A minibinder series against shikimate kinase

Target, shikimate kinase from Bacillales: MKPIYLIGFMGSGKTTIGKELGACLNQEVIDTDEEIVKRENKNINDIFAQHGEGYFRNLESLILQEMDDRAGVITTGGGIVINPENRKRLSETGIVFFLYASPEEIFKRIEKDHSRPLLKGDKKRLIRDLYEKRIPLYKETAHVVIDTTNKDKADIIQEIIDCLE

Starting binder, 80 residues: MTLEQLIELFVRNGFDEESVRRIAEKYQKKGGSLEEIAQQVIKLFIKEASKGGEGGFDFAGYLYSMYNEKIIKEVRKRLQ

Modelled complex:
Amino acid sequence: MKPIYLIGFMGSGKTTIGKELGACLNQEVIDTDEEIVKRENKNINDIFAQHGEGYFRNLESLILQEMDDRAGVITTGGGIVINPENRKRLSETGIVFFLYASPEEIFKRIEKDHSRPLLKGDKKRLIRDLYEKRIPLYKETAHVVIDTTNKDKADIIQEIIDCLE
Amino acid sequence: MTLEQLIELFVRNGFDEESVRRIAEKYQKKGGSLEEIAQQVIKLFIKEASKGGEGGFDFAGYLYSMYNEKIIKEVRKRLQ
């Protein structure tokens, strides 16, 4: 059985949907960011600060290469689609679902968890800029786009399962 | 380049002046260079931005790359 990849922007619900989907399918669930954290024994912010983005993106690609033969649900970081080799690997080795959410929904989910004195600037612009850079890459990579807007988790999971048959 | 000019550079990029000044003056007293001070402000800013739960790591990476382009490169240019 091929891996089932969940891709999407931060706050799209990939991890939550992935866990529920794995339970429904009786399949292992692997999160690529969690694997990086385990192997480096560092949180991702420290990896970026100490070694830079390029190092982190290399770790992403290495982890992804290990997923080619895994039956299961693979949840991914929002930036995994930056590298064109990752986009090719995802599309050629597994079934890729893009969990879409509008920028407004993403921003709402992100703002709820924040207390940030240095962040008095316009966060919405920064998030929208990143969103706009990433959306074409997710659409290019995905076999199926699932719009999560105003849907319960159960409905989203059923929609994914329906596509797998 | 002066500390005041560094603080102004951060404020032009949307940072809160009072917070930047407090951090900058603290690390200057510890003997930090202007580049080291700038890196510390960016590091703390990204740490705050990343607290937003799952998925914040991609945002942190984007912010780190962007502020190295806008601020750290400018600081290095003015120090050379």
């Amino acid at each position: 059985m091929k891996p089932i990849y969940l891709i999407g922007f931060m706050g799209s619900g990939k991890t939550t949907i992935g866990k529920e989907l794995g339970a429904c399918l009786n399949q292992e669930v692997i999160d690529t960011d969690e694997e990086i954290v385990k192997r480096e024994n560092k949180n991702i912010n420290d990896i970026f600060a100490q070694h830079g983005e390029g190092y982190f993106r290399n770790l992403e690609s290495l982890i992804l290469q290990e997923m080619d033969d895994r039956a299961g649900v693979i949840t991914t970081g929002g930036g995994i689609v930056i590298n064109p080799e990752n986009r090719k690997r995802l599309s050629e080795t597994g079934i890729v679902f893009f969990l879409y959410a509008s920028p407004e929904e993403i921003f709402k989910r992100i703002e709820k968890d924040h207390s940030r004195p240095l962040l008095k600037g316009d966060k919405k612009r920064l998030i929208r800029d990143l969103y706009e850079k990433r959306i074409p890459l997710y659409k290019e990579t995905a076999h199926v786009v699932i719009d999560t807007t105003n849907k319960d988790k159960a409905d989203i999971i059923q929609e994914i399962i329906d596509c797998l048959e | 380049m002066t500390l005041e000019q560094l603080i102004e550079l951060f404020v032009r990029n949307g940072f809160d002046e009072e917070s930047v000044r407090r951090i900058a003056e603290k690390y200057q007293k510890k003997g930090g260079s202007l580049e080291e001070i700038a890196q510390q402000v960016i590091k703390l800013f990204i740490k705050e931005a990343s607290k937003g739960g799952e998925g914040g790591f991609d945002f942190a990476g984007y912010l780190y790359s962007m502020y190295n382009e806008k601020i750290i490169k400018e600081v290095r240019k003015r120090l050379q």

The target site includes a nonpolar patch (I44, F48, F56) bordered by D33 and N45, two arginines (R57, R134), a hydrophobic surface (M10, I110, L126, I127, L130) and a loop carrying L118 and L119. All structures and binding outcomes here are computed, with nothing measured experimentally. Each variant is made from, and compared with, the best design so far, called the template. Replacement positions always refer to the binder.

1. Swapping K to W at position 51, F to S at position 57 and Y to D at position 64 is predicted to strengthen binding. The starting binder cannot be placed reliably on the target, but this variant can. W51 lies against target M10, I110 and K112, S57 hydrogen bonds to target D33 beside F56, and D64 bonds to the backbone of target E53. Their contributions cannot be separated, and all three enter the template.

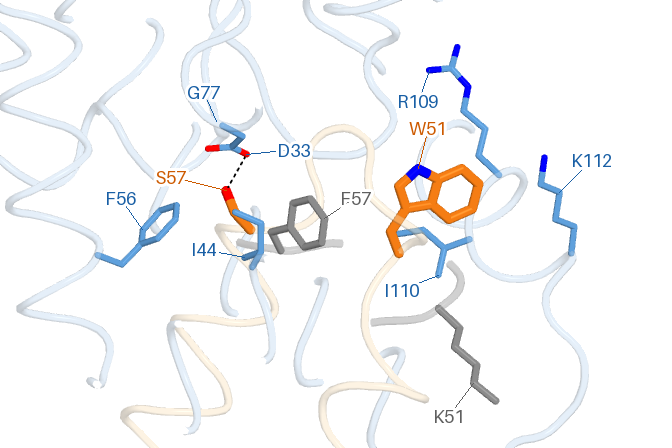
F to S at position 57 and K to W at position 51 near target D33, F56, I110 and K112, with old side chains gray, new ones orange and target residues blue. The close-ups each come from a single predicted structure, whose polar contacts are dashed; the text counts only contacts that most of the models share.

2. Replacing I to V at position 46 and D to Y at position 64 enhances predicted affinity. Either residue at 46 only grazes target N45. The restored tyrosine trades the bond to target E53 for one to N45 and rests against N45, F48 and A49. That added aromatic packing is the likelier source of the gain. Both replacements are kept.

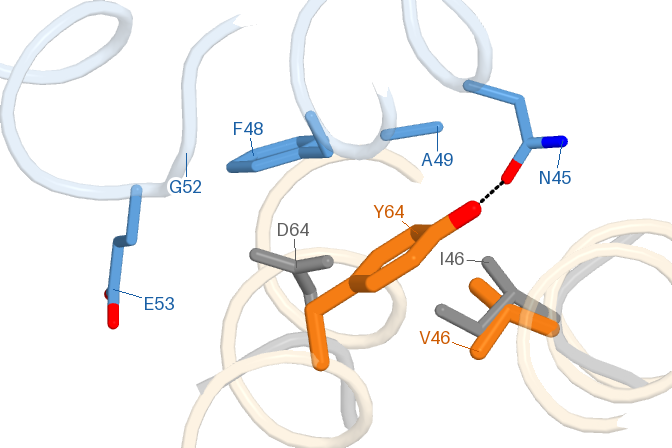
D to Y at position 64 and I to V at position 46, near target N45, F48, A49 and E53.

3. The variant with V to F at position 41, F to S at position 45 and E to L at position 48 is a weaker predicted binder than the template. F45 covers target L118 and L119, whereas serine reaches only L118. Position 48 gives up a backbone hydrogen bond to target S115, and binder Y64 loses its bond to target N45. Reduced packing and lost bonds may both contribute. The template stands.

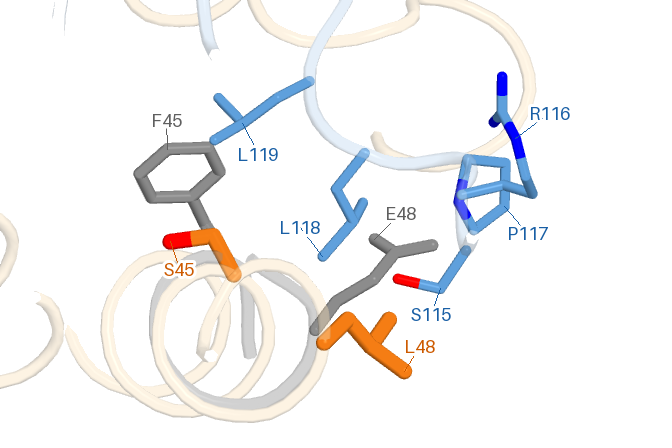
E to L at position 48 and F to S at position 45, beside target S115 through L119.

4. With N to H at position 13, the binder likely ranks alongside the template in computed affinity. Asparagine has no consistent contact and histidine only brushes target L119 and D122, so the position appears peripheral. The replacement is dropped.

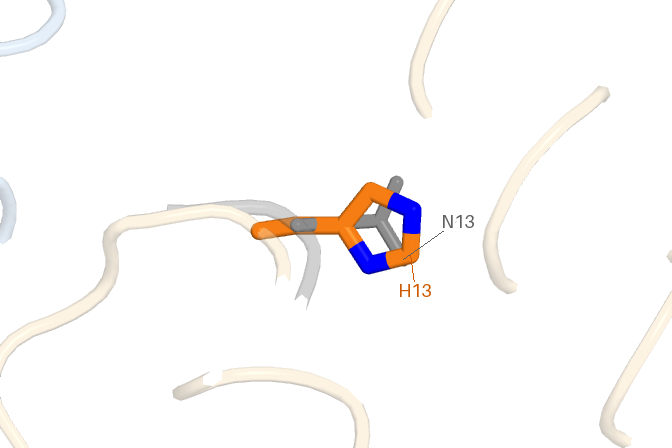
N to H at position 13, with no target residue near enough to draw.

5. The thing to know about D to I at position 16 is that it leaves modelled binding about the same. Isoleucine adds contact with target P117, L119 and K120, while the backbone hydrogen bond to L118 persists. That bond, available to either residue, may matter more than the side chain. D16 stays.

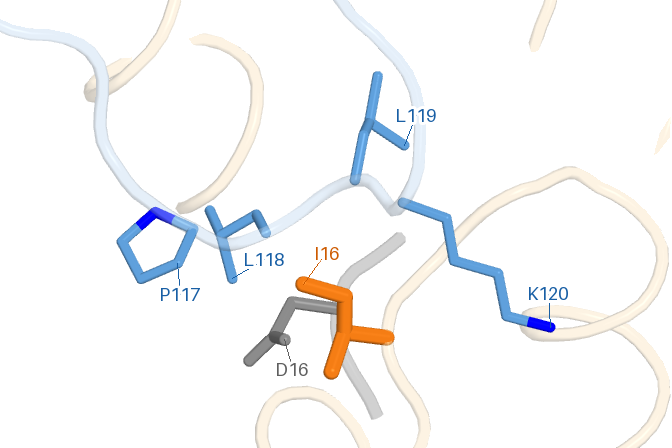
D to I at position 16, beside target P117 through K120.

6. Swapping S to D at position 19 is expected to give a roughly equal binder. Aspartate leaves target L118 and scarcely reaches R116, and binder F15 also loses contact with target L118. These contacts seem to contribute little, and the template is unchanged.

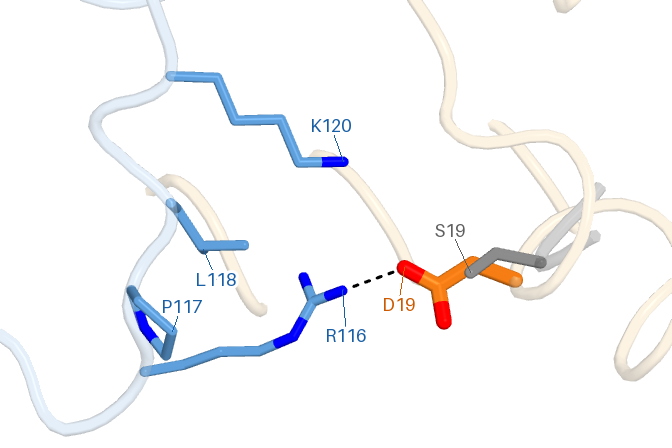
S to D at position 19, near target R116 and L118.

7. The combination of S to A at position 19, W to Y at position 51 and E to L at position 54 is about neutral for predicted affinity. Alanine still meets target L118, but tyrosine loses tryptophan's contacts with target M10 and I110. Position 54 exchanges hydrogen bonds to the backbone of target G13 and K14 for packing against I110 and K123. Gains and losses may cancel, and nothing is kept.

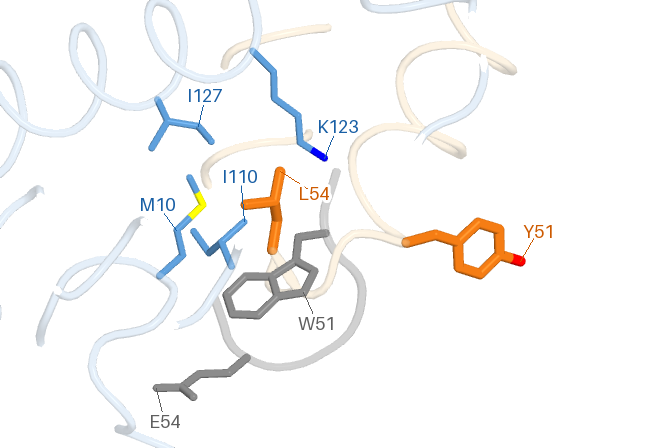
E to L at position 54 and W to Y at position 51 near target M10, I110 and K123, with the old binder overlaid on the new pose.

8. The variant with E to H at position 54, Y to L at position 62 and M to Y at position 66 is a far weaker predicted binder, with no reliable placement. In the template, E54 bonds to the target backbone, Y62 covers target L126 and L130, and M66 meets L126. Reshaping two neighbors on the binder's fourth helix may spoil that fit, though no single replacement can be blamed. All are discarded.

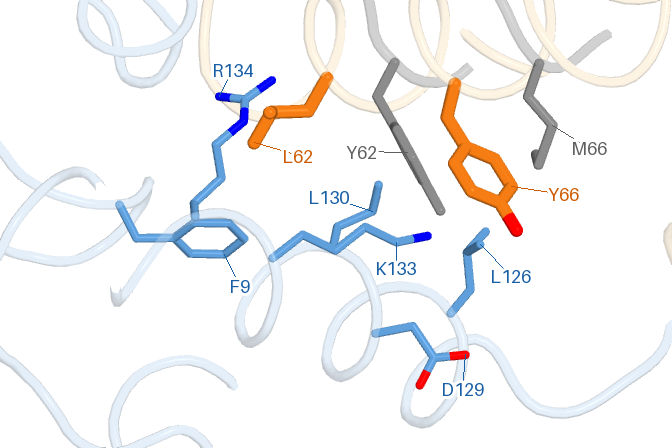
Y to L at position 62 and M to Y at position 66, near target L126, L130 and K133.

9. With A to I at position 60, the binder likely ranks above the template in computed affinity. Alanine touches only target F48, while isoleucine reaches I44 as well. The larger, branched side chain plausibly buries more of this nonpolar patch. The variant becomes the template.

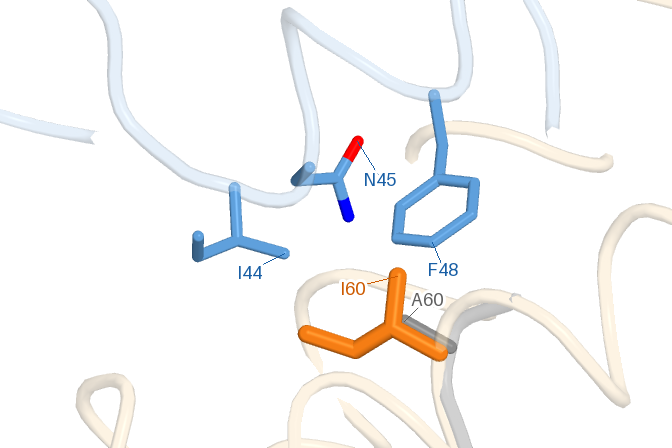
A to I at position 60, near target I44, N45 and F48.

10. Together, F to I at position 45, E to H at position 48 and Y to Q at position 64 weaken the modelled interaction. I45 still meets target L118 and L119, H48 rests on L118, and Q64 keeps the hydrogen bond to target N45 but no longer packs against it. The contacts explain little, although losing two large aromatic rings could reduce burial. The template stands.

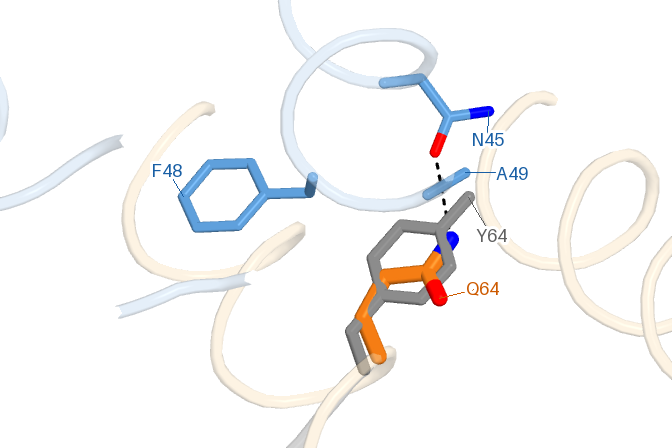
Y to Q at position 64, near target N45, F48 and A49.

11. Swapping K to D at position 47 and S to K at position 57 is predicted to leave a much weaker binder. D47 gains a hydrogen bond to target N45, but K57 lies against target D33 and I44 without serine's bond to D33. Binder A49, W51 and D58 also lose contacts. Lysine may be too long here despite its complementary charge, though its effect is not isolated. Neither is kept.

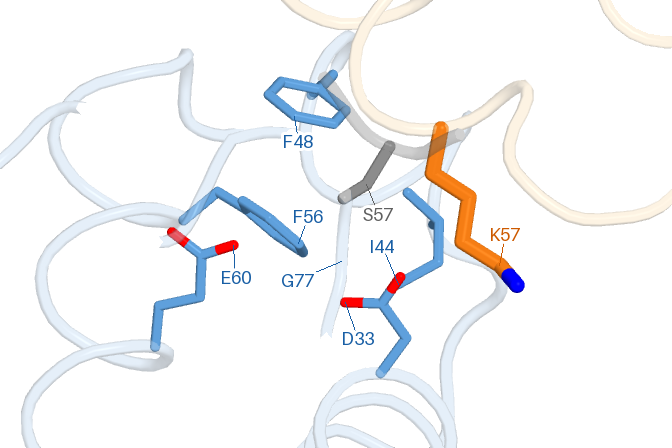
S to K at position 57, near target D33, I44 and F56.

12. The pairing of G to D at position 14 and M to L at position 66 is roughly neutral for computed affinity. D14 forms a backbone hydrogen bond with target K120 and a salt bridge with R125, while L66 mostly loses methionine's contact with target L126. The effects may offset, or both may be small. The template is retained.

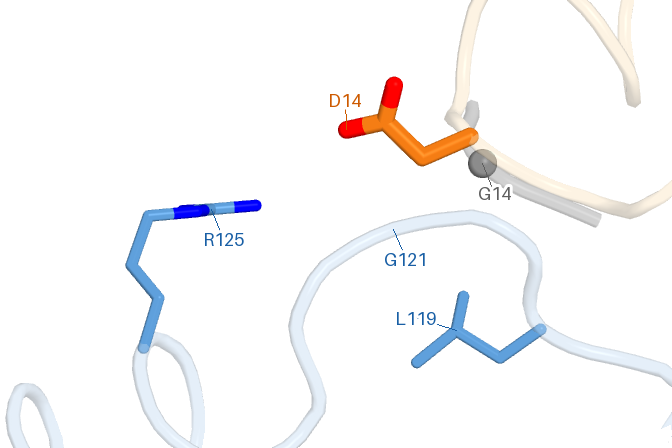
G to D at position 14, near target L119, G121 and R125.

13. The variant with D to Q at position 58, set against the template, is a weaker predicted binder. Aspartate forms salt bridges with target R57 and R134. Neutral glutamine instead hydrogen bonds to target R134 and Y138, and binder F59 slips off target L130. This single replacement suggests that the arginine pair favors a short, negatively charged partner. D58 stays.

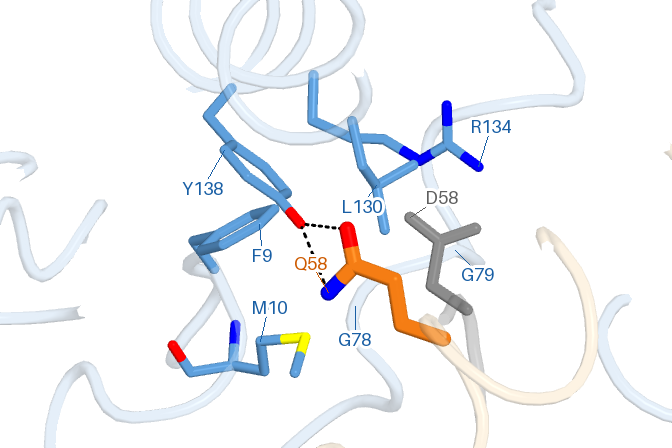
D to Q at position 58, near target G78, L130, R134 and Y138.

14. With G to S at position 56 and F to E at position 59, the binder likely ranks far below the template in predicted affinity and has no dependable pose. G56 only skims target M10, whereas F59 sits among target M10, K123, L126, I127 and L130. Putting a carboxylate in that largely hydrophobic setting is the probable cause. The variant is set aside.

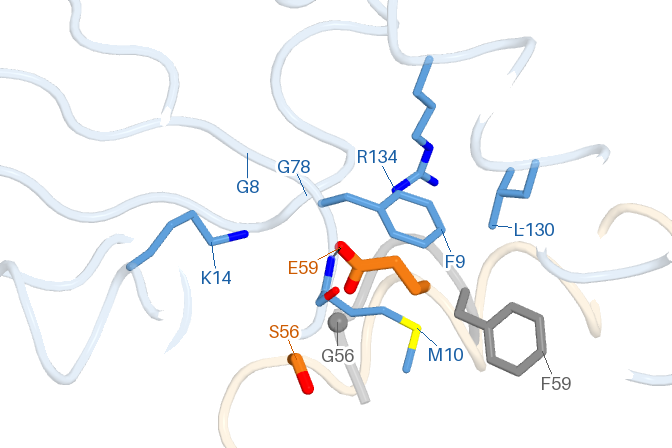
F to E at position 59 and G to S at position 56, near target F9, M10 and L130.

15. The thing to know about G to I at position 53 with G to S at position 56 is that the pair strengthens the modelled interaction. Where glycine has no stable contact, I53 covers target M10 and I110, taking over I110 from binder W51. S56 still only skims target M10, so isoleucine is the likelier contributor. Serine's presence here also points to the loss of binder F59 as the previous variant's problem. Both replacements are kept.

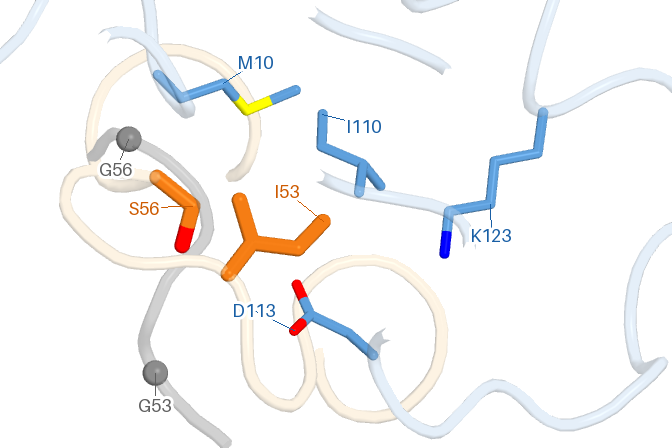
G to I at position 53 and G to S at position 56 near target M10 and I110, with the old binder overlaid on the new pose.

Variant 15 is the best overall and is predicted to bind far better than the start, from which it differs by V46, W51, I53, S56, S57 and I60.

Final binder: MTLEQLIELFVRNGFDEESVRRIAEKYQKKGGSLEEIAQQVIKLFVKEASWGIEGSSDFIGYLYSMYNEKIIKEVRKRLQ

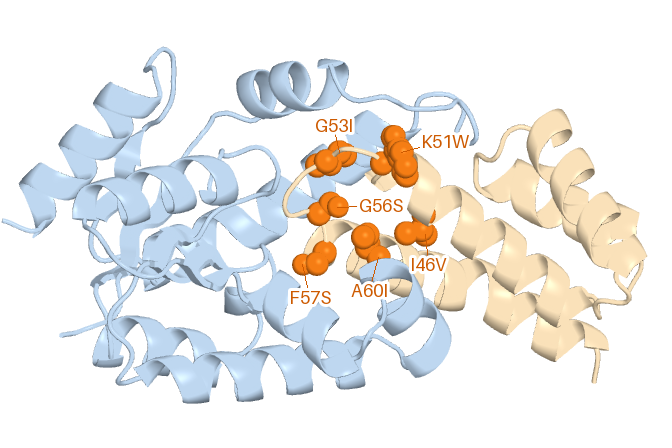
The final complex, with the target pale blue, the binder pale orange and side chains that differ from the start as orange spheres.

The predictions favor an interface carried by the binder's fourth helix. The clearest preferences, from single replacements, are aspartate at 58 for target R57 and R134, and isoleucine at 60 for target I44 and F48. Combined replacements suggest a small hydrogen bond donor at 57 for target D33, phenylalanine at 59 for the surface around target M10 and L130, and tyrosine at 64 for target N45 and F48. They also support keeping binder Y62 and M66 against target L126, a large nonpolar residue at 45 against target L118 and L119, and a hydrophobe at 53 against target M10 and I110.

The predictions argue against neutralizing 58 and, less directly, against a charge at 59, a long side chain at 57 or shrinking the aromatics at 45, 62 and 64. The replacements tried at 13, 14, 16 and 19 bring no clear predicted benefit, even where they add contacts.